Designing a minibinder against a clostridial ribonuclease P protein

The target is the protein component of ribonuclease P from Clostridia, part of the enzyme that trims the 5' leader from precursor tRNA. Its binding site spans a helix and neighboring strands, with aromatic side chains bordered by basic ones and by the C-terminal tail.

Target sequence: MMRFTATLKMNYEFARVYHKGKYAANRYVVVHYLKKKTPGNRLGVSCSRKVKGSVRRNRRKRLLRESYRLLEPGLEQGYDIVLIARDWREDPGCAAVADDIARTMRRIGLMKDRTPRARDDGEGNRDGKQNPAGDNPVL

Starting binder, 68 residues: QDEIRRLFARAQRFLARLEANGVDLDRIESPEDVARYMREYGGEDGAFASPSFFRFFYFFIQTDRFSQ

A model of the two together, with the target as the first chain:
């Protein structure tokens, strides 16, 4: 399982996830996800434009990848996923970011061993507007 | 697939128009800012003026650009 998460590399692949997928926001991250027809997961990472400089942006993206790796064994498969780091002032550390991602993933049903939940009204149509992220999309 | 390529092309045209007019992308802090700039600089692409496009474009400009 952990051996096979491919990387989203092309701009249009990110665009497809943003346009066709759903998203959920939490304290440190925004999770975009799109169910696809092919097996396995693919991961793209990004961060808020408020984070300046390639060194700082790359550090945030590296943290997202490391956090995702910790969660990978427990994730549902068949998704294109984009993680976006919000503009935190101080580095929360990999454990805190991984927990934030995991809570978000569990909320949206991407964890394999998830507790059955009452149907929320944020899912089920193709407009994408029904995702009740709780936070506005502002990074 | 053709839909996404058209969307991507529209986003790139709008982005180029913003840059040609000296708009600082860092001042786009929300999808509402995208909507404001679309009204002023959208030109023919104003036909894509929808909340879903504004949200999409807002996330689109966060991502570091890669070669196709």
């Amino acid at each position: 399982m952990m051996r096979f998460t491919a990387t989203l590399k092309m701009n249009y692949e990110f665009a497809r996830v943003y346009h066709k997928g759903k998203y959920a926001a939490n304290r440190y991250v925004v999770v975009h996800y799109l169910k696809k027809k092919t097996p396995g997961n693919r991961l793209g990472v990004s961060c808020s434009r408020k984070v300046k400089g390639s060194v700082r942006r790359n550090r945030r993206k590296r943290l997202l990848r490391e956090s995702y790796r910790l969660l990978e064994p427990g994730l549902e498969q068949g998704y294109d996923i984009v993680l976006i780091a919000r503009d935190w002032r101080e580095d929360p550390g990999c454990a805190a970011v991984a927990d934030d991602i995991a809570r978000t993933m569990r909320r949206i049903g991407l964890m394999k061993d998830r507790t059955p939940r009452a149907r929320d009204d944020g899912e089920g149509n193709r407009d994408g507007k029904q995702n009740p992220a709780g936070d506005n999309p502002v990074l | 697939q053709d839909e996404i390529r058209r969307l991507f092309a529209r986003a790139q045209r709008f982005l180029a128009r913003l840059e040609a007019n000296g708009v600082d992308l860092d001042r786009i802090e929300s999808p509402e800012d995208v909507a404001r700039y679309m009204r002023e600089y959208g030109g023919e692409d104003g036909a894509f003026a929808s909340p879903s496009f504004f949200r999409f474009f807002y996330f689109f400009i966060q991502t570091d650009r890669f070669s196709q």

All structures and binding changes here are computed, and none is confirmed by measurement.

Initially, the binder's first helix lies against target Asn11, Arg16, His19 and Lys20. Its fourth helix sets Phe56 against target Ala15 and His19, and Phe59 among target Tyr18, His32 and Ile84. Binder Asp64 forms salt bridges with target Arg57 and Lys61. Each variant is built on and compared with the reference, the best design so far. Substituted residues are always the binder's.

Arg55 to Tyr with Thr63 to Val greatly reduces predicted binding. Arg55 rests against target Tyr23, while Thr63 touches target Phe14 and hydrogen-bonds to Tyr18. Valine lacks the hydroxyl for such a bond, but the variant has no reliable pose, so the cause is uncertain.

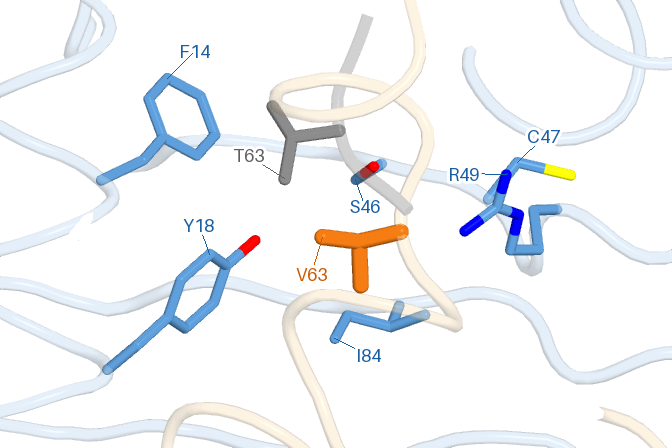
Thr63 to Val near target Phe14 and Tyr18, with the old side chain gray, the new one orange and target residues blue. These views use one predicted model apiece and draw its polar contacts as dashes; the description keeps to bonds found in a majority of the models.

Ile4 to Leu with Arg65 to Tyr is expected to give a weaker binder. Position 4, in the first helix, shifts from target Arg16 to Tyr12. In the C-terminal loop, Tyr65 lies against target Asn11 and Phe14, where arginine only grazed Asn11. The added contact brings no net benefit.

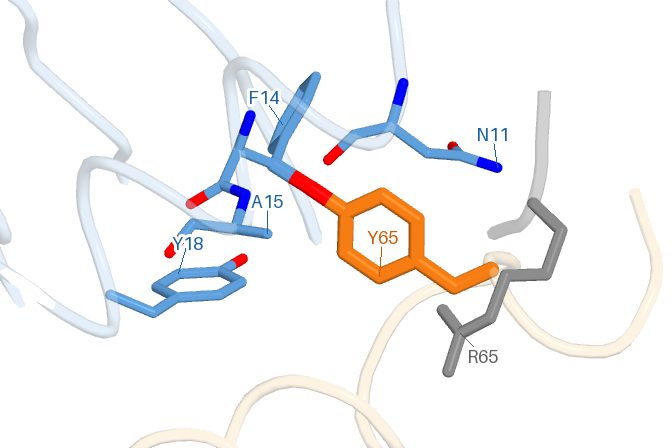
Arg65 to Tyr beside target Asn11 and Phe14.

For Ile4 to Gln with Tyr58 to His, predicted affinity is much lower, and the binder cannot be placed confidently. Ile4 meets target Arg16, and Tyr58 lies along target Val138 and Leu139, hydrogen-bonding to the latter's backbone. The shorter histidine may not reach that tail.

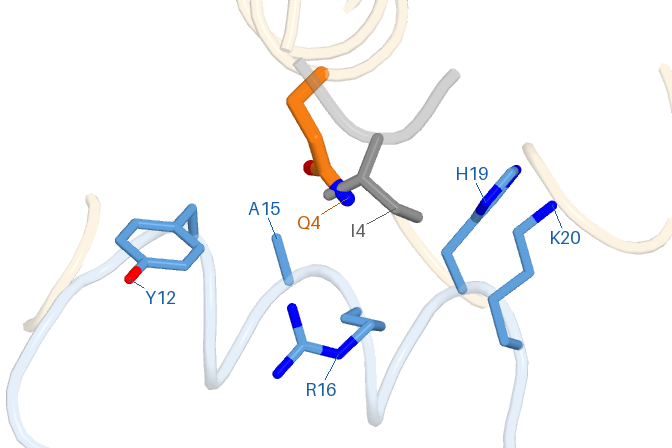
Ile4 to Gln near target Tyr12 and Arg16.

With Glu29 to Leu and Arg65 to Asn, predicted binding is improved, and this variant becomes the reference. Glu29 brushed target Val138, and Leu29 finds no lasting partner. Asn65, however, hydrogen-bonds to target Asn11 and Tyr18 and touches Phe14. A small amide that both donates and accepts hydrogen bonds plausibly suits this spot, though neither substitution is tested alone. Binder Leu25 also gains a backbone hydrogen bond to target Arg49.

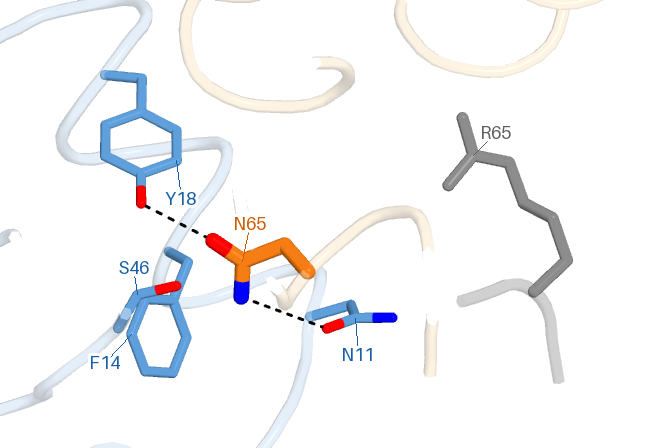
Arg65 to Asn near target Asn11, Phe14 and Tyr18, with the old binder laid onto the new pose.

Glu3 to Gln with Phe59 to Tyr is predicted to destabilize the complex severely, leaving no trustworthy pose. Glutamine lacks the charge for Glu3's salt bridge to target Lys20. Phe59 nestles among target Tyr18, Tyr23, Val30, His32 and Ile84, a largely nonpolar pocket that may not accommodate a hydroxyl.

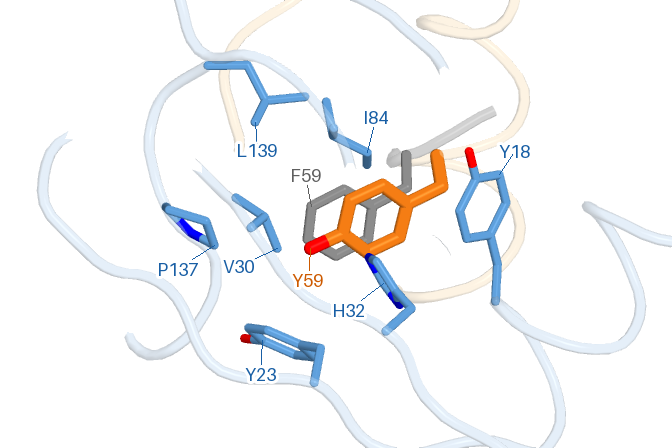
Phe59 to Tyr among target Tyr18, Val30, His32 and Ile84, with the variant laid onto the earlier pose.

The predicted effect of Arg55 to His with Asn65 to Trp is strongly negative. His55 keeps target Tyr23 and hydrogen-bonds to His32, but loses arginine's bonds to the backbone of target Tyr18 and His19. Trp65 covers target Asn11, Phe14, Ala15 and Tyr18 without asparagine's hydrogen bonds. Bulk seems a poor replacement for these polar contacts.

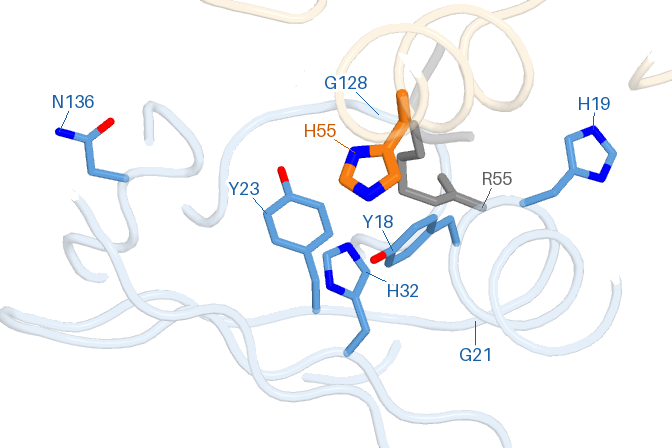
Arg55 to His near target Tyr18, His19, Tyr23 and His32.

Glu3 to Gln with Phe56 to His sharply reduces predicted binding, and no dependable pose emerges. The charge facing target Lys20 is removed again, and a more polar ring replaces the phenyl against target Ala15 and His19. Either could be responsible.

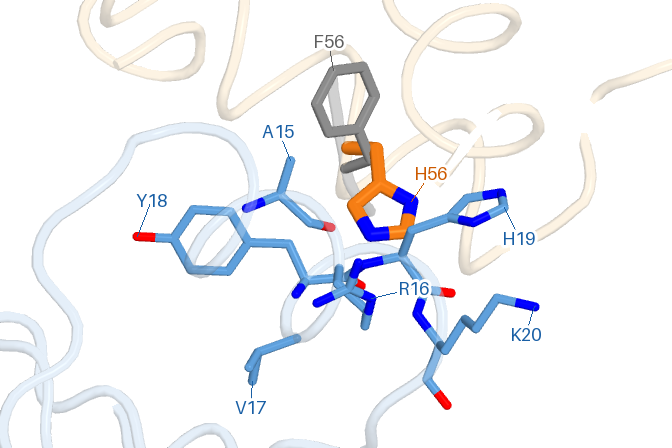
Phe56 to His near target Ala15 and His19, with the variant laid onto the earlier pose.

Leu7 to Gln with Ala35 to Val is expected to make a far weaker binder, whose placement is uncertain. Leu7 leans on target His19, and Ala35, in the second helix, on target Ala133. Glutamine may weaken the nonpolar contact, while branched valine may crowd its site or strain the helix.

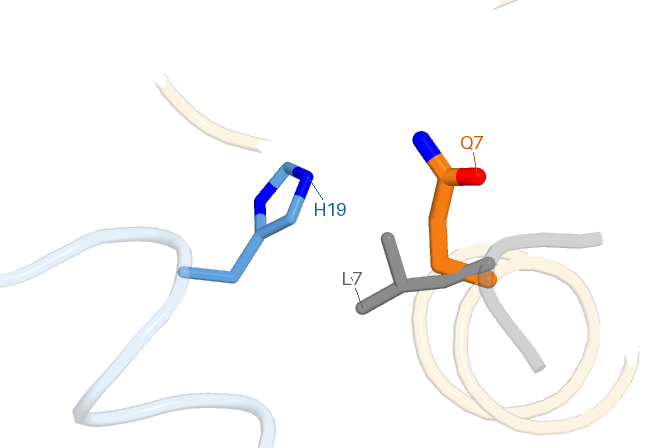
Leu7 to Gln beside target His19.

Predicted affinity is much lower for Ile4 to Leu with Ile28 to Val. Leu4 keeps target Tyr12 and Arg16, but the shorter Val28, in a loop, retains target Lys50 and lets go of Arg49. Binder Phe59 also loses target Val30, suggesting that these conservative substitutions shift the wider fit.

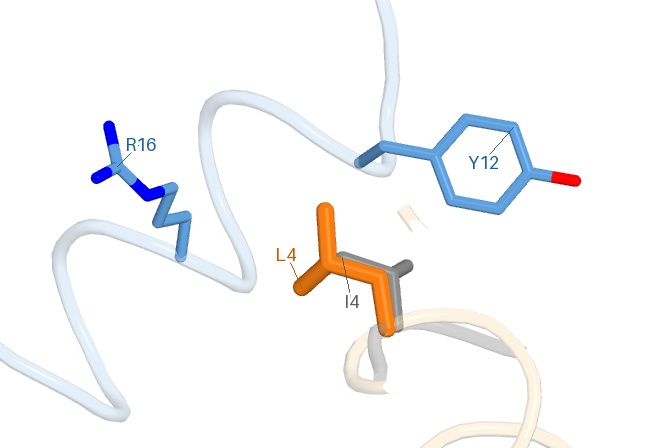
Ile4 to Leu beside target Tyr12 and Arg16.

Ser67 to Val with Gln68 to Ser has a negative predicted effect. Only Gln68 reached the target, faintly at Asn11, and neither new residue holds a contact. Binder Phe60 loses target Tyr18, but the local contacts explain little.

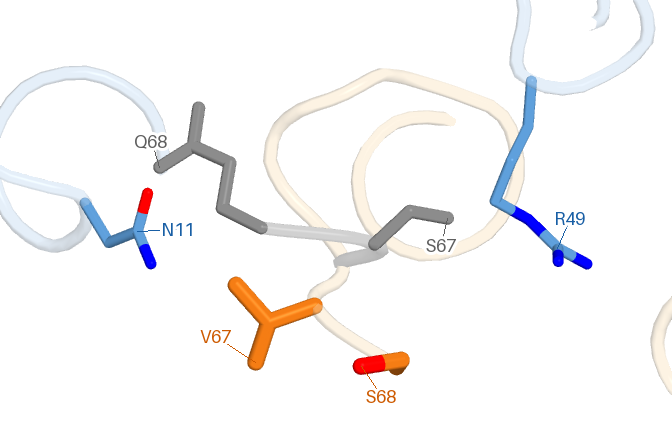
Ser67 to Val and Gln68 to Ser near target Asn11 and Arg49.

Gln1 to Met with Phe56 to Val is predicted to destabilize the complex greatly. Met1 settles against target Tyr12, where glutamine had only skimmed Arg16. Val56 keeps target His19 and meets Tyr18 but leaves Ala15, so it may be too small to fill the ring's space.

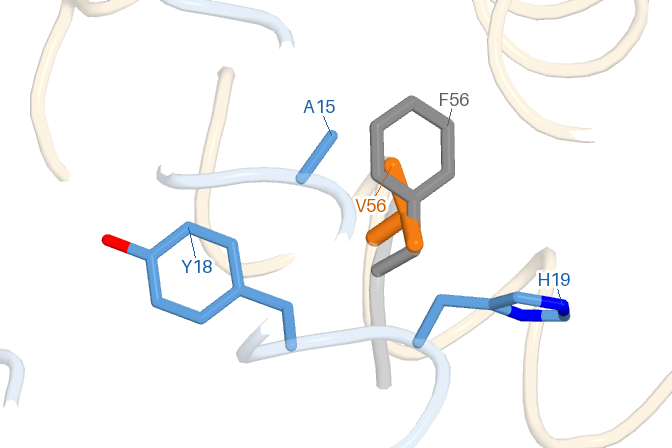
Phe56 to Val near target Ala15, Tyr18 and His19.

Ile4 to Glu with Leu25 to Gln reduces predicted binding. Glu4 keeps target Tyr12 and forms a salt bridge with Arg16, a sensible charge match. Gln25 still touches target Arg49 but without the backbone hydrogen bond, and binder Phe59 loses target Tyr23 and Val30. These losses may outweigh the new ion pair.

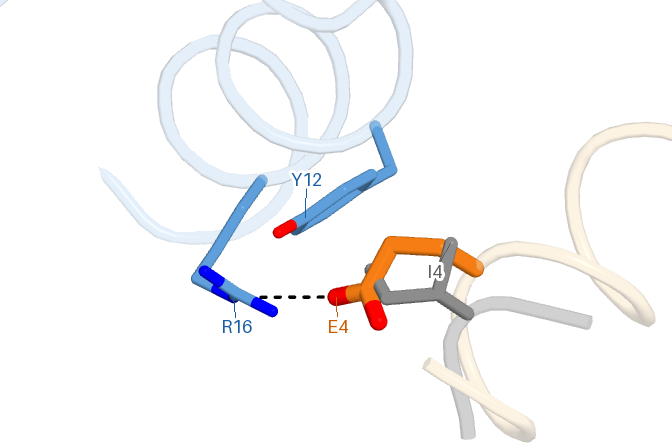
Ile4 to Glu beside target Tyr12 and Arg16.

A weaker binder is expected from Leu7 to Val with Leu25 to Ile. Val7 still meets target His19, and Ile25 touches target Arg49 without the backbone bond. Binder Ser52 loses its hydrogen bond to target His19. Both new side chains branch close to the backbone, so shape may matter even when hydrophobicity is kept.

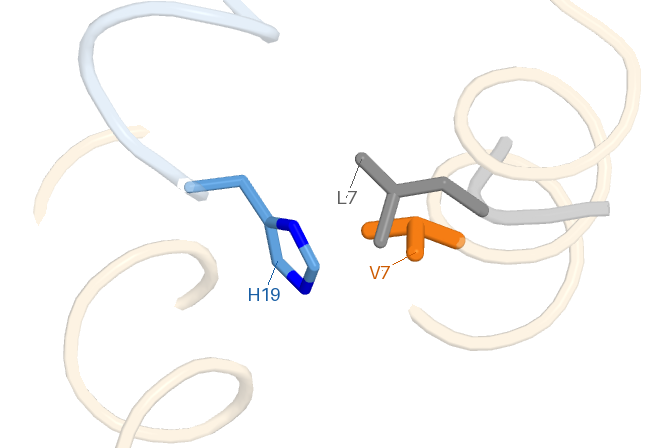
Leu7 to Val beside target His19.

For Glu32 to Asp with Ser67 to Gly, predicted affinity is far lower. Glu32 only grazed target Ala133, and neither new residue holds the target. Binder Phe54 loses target Asn136, but the contacts hardly account for so large a drop. Aspartate's poorer helix propensity or glycine's flexibility might contribute.

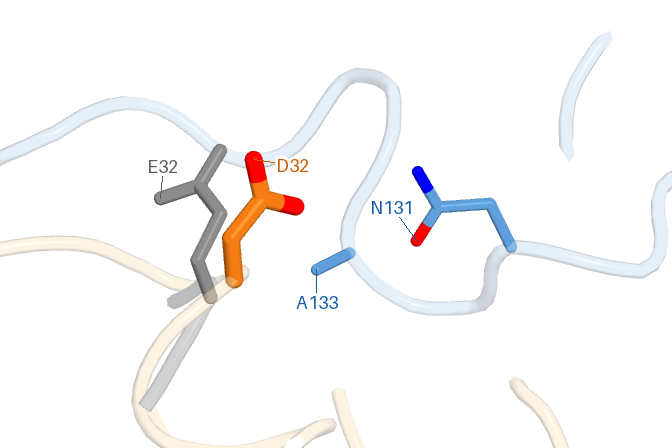
Glu32 to Asp near target Asn131 and Ala133.

Gln1 to Trp with Ser67 to Trp has a strongly negative predicted effect. Trp1 trades a glancing contact with target Arg16 for Tyr12, and Trp67 just reaches target Asn11. Meanwhile, binder Ser52 loses its hydrogen bond to target His19, and Gln62 its backbone pairing with target Arg49. Large terminal rings may disturb more than they add.

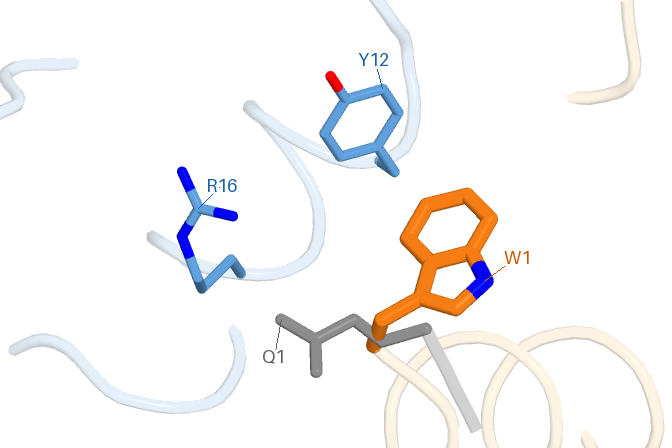
Gln1 to Trp beside target Tyr12 and Arg16.

Predicted binding is greatly reduced by Phe54 to Asn with Phe56 to Tyr, and no credible pose remains. Asparagine removes the ring lying against target Pro132, Ala133 and Asn136, while tyrosine adds a hydroxyl near target Ala15 and His19. Both may compromise nonpolar packing by the fourth helix.

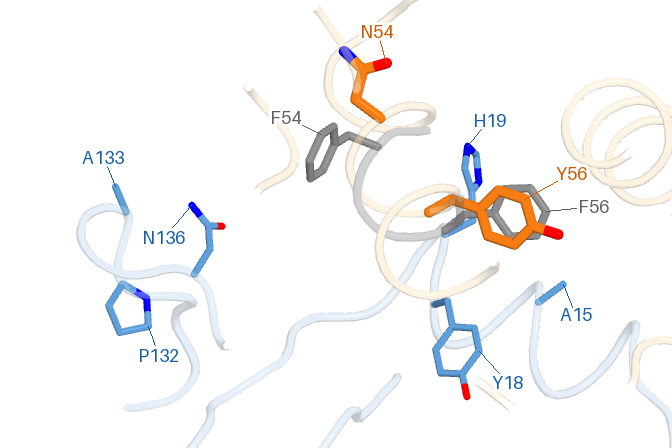
Phe54 to Asn and Phe56 to Tyr near target Ala15, His19, Pro132 and Asn136.

Ile4 to Glu with Gln62 to Lys gives higher predicted affinity, and this variant becomes the reference. Glu4 again keeps target Tyr12 and pairs with Arg16. Lys62 preserves the backbone bond to target Arg49 and adds contact with Leu139, plausibly through its long aliphatic stem. Binder Arg55 gains a hydrogen bond to the backbone of target Gly21. Leu25 loses its bond to target Arg49, so that bond appears dispensable. Since Glu4 also occurs in a losing variant, its partner substitution seems to matter.

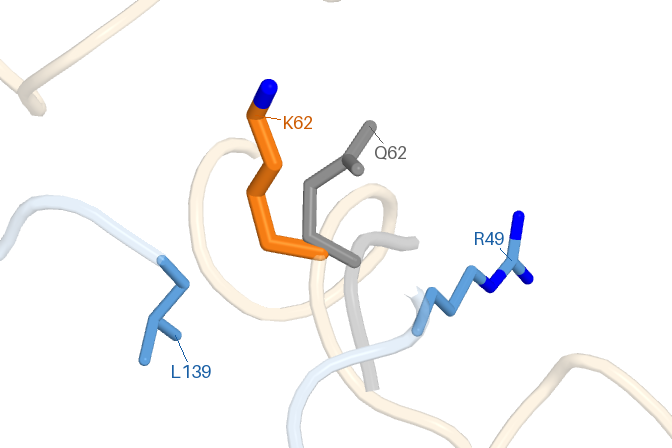
Gln62 to Lys beside target Arg49 and Leu139.

This is the best design overall, carrying Ile4 to Glu, Glu29 to Leu, Gln62 to Lys and Arg65 to Asn. Its predicted binding is far better than the starting design's, and its modelled interface is confident.

Final binder: QDEERRLFARAQRFLARLEANGVDLDRILSPEDVARYMREYGGEDGAFASPSFFRFFYFFIKTDNFSQ

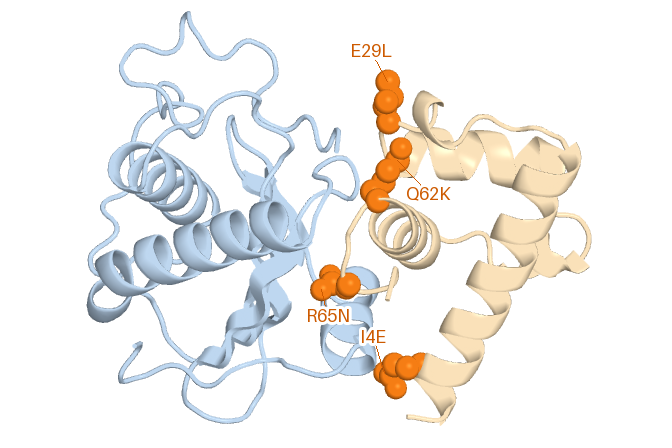
The final complex, with the target pale blue, the binder pale orange and side chains that differ from the start as orange spheres.

The predictions favor a nonpolar center on the binder's fourth helix: Phe56 over target Ala15, Tyr18 and His19, and Phe59 in the pocket around target Val30, His32 and Ile84. Beside them, Arg55 bonds to the target backbone, Tyr58 and Lys62 hold the target's tail, and Leu7 from the first helix covers target His19.

At the edges, they favor matched polar groups: Glu4 against target Arg16, Asp64 (never varied) against target Arg57 and Lys61, and a small amide at binder position 65, hydrogen-bonding to target Tyr18 and Ser46. They disfavor smaller or more polar replacements for the central phenylalanines, rings at binder positions 55 and 65, loss of Glu3's charge and bulky termini. Because every variant pairs substitutions, each single-position preference remains an inference.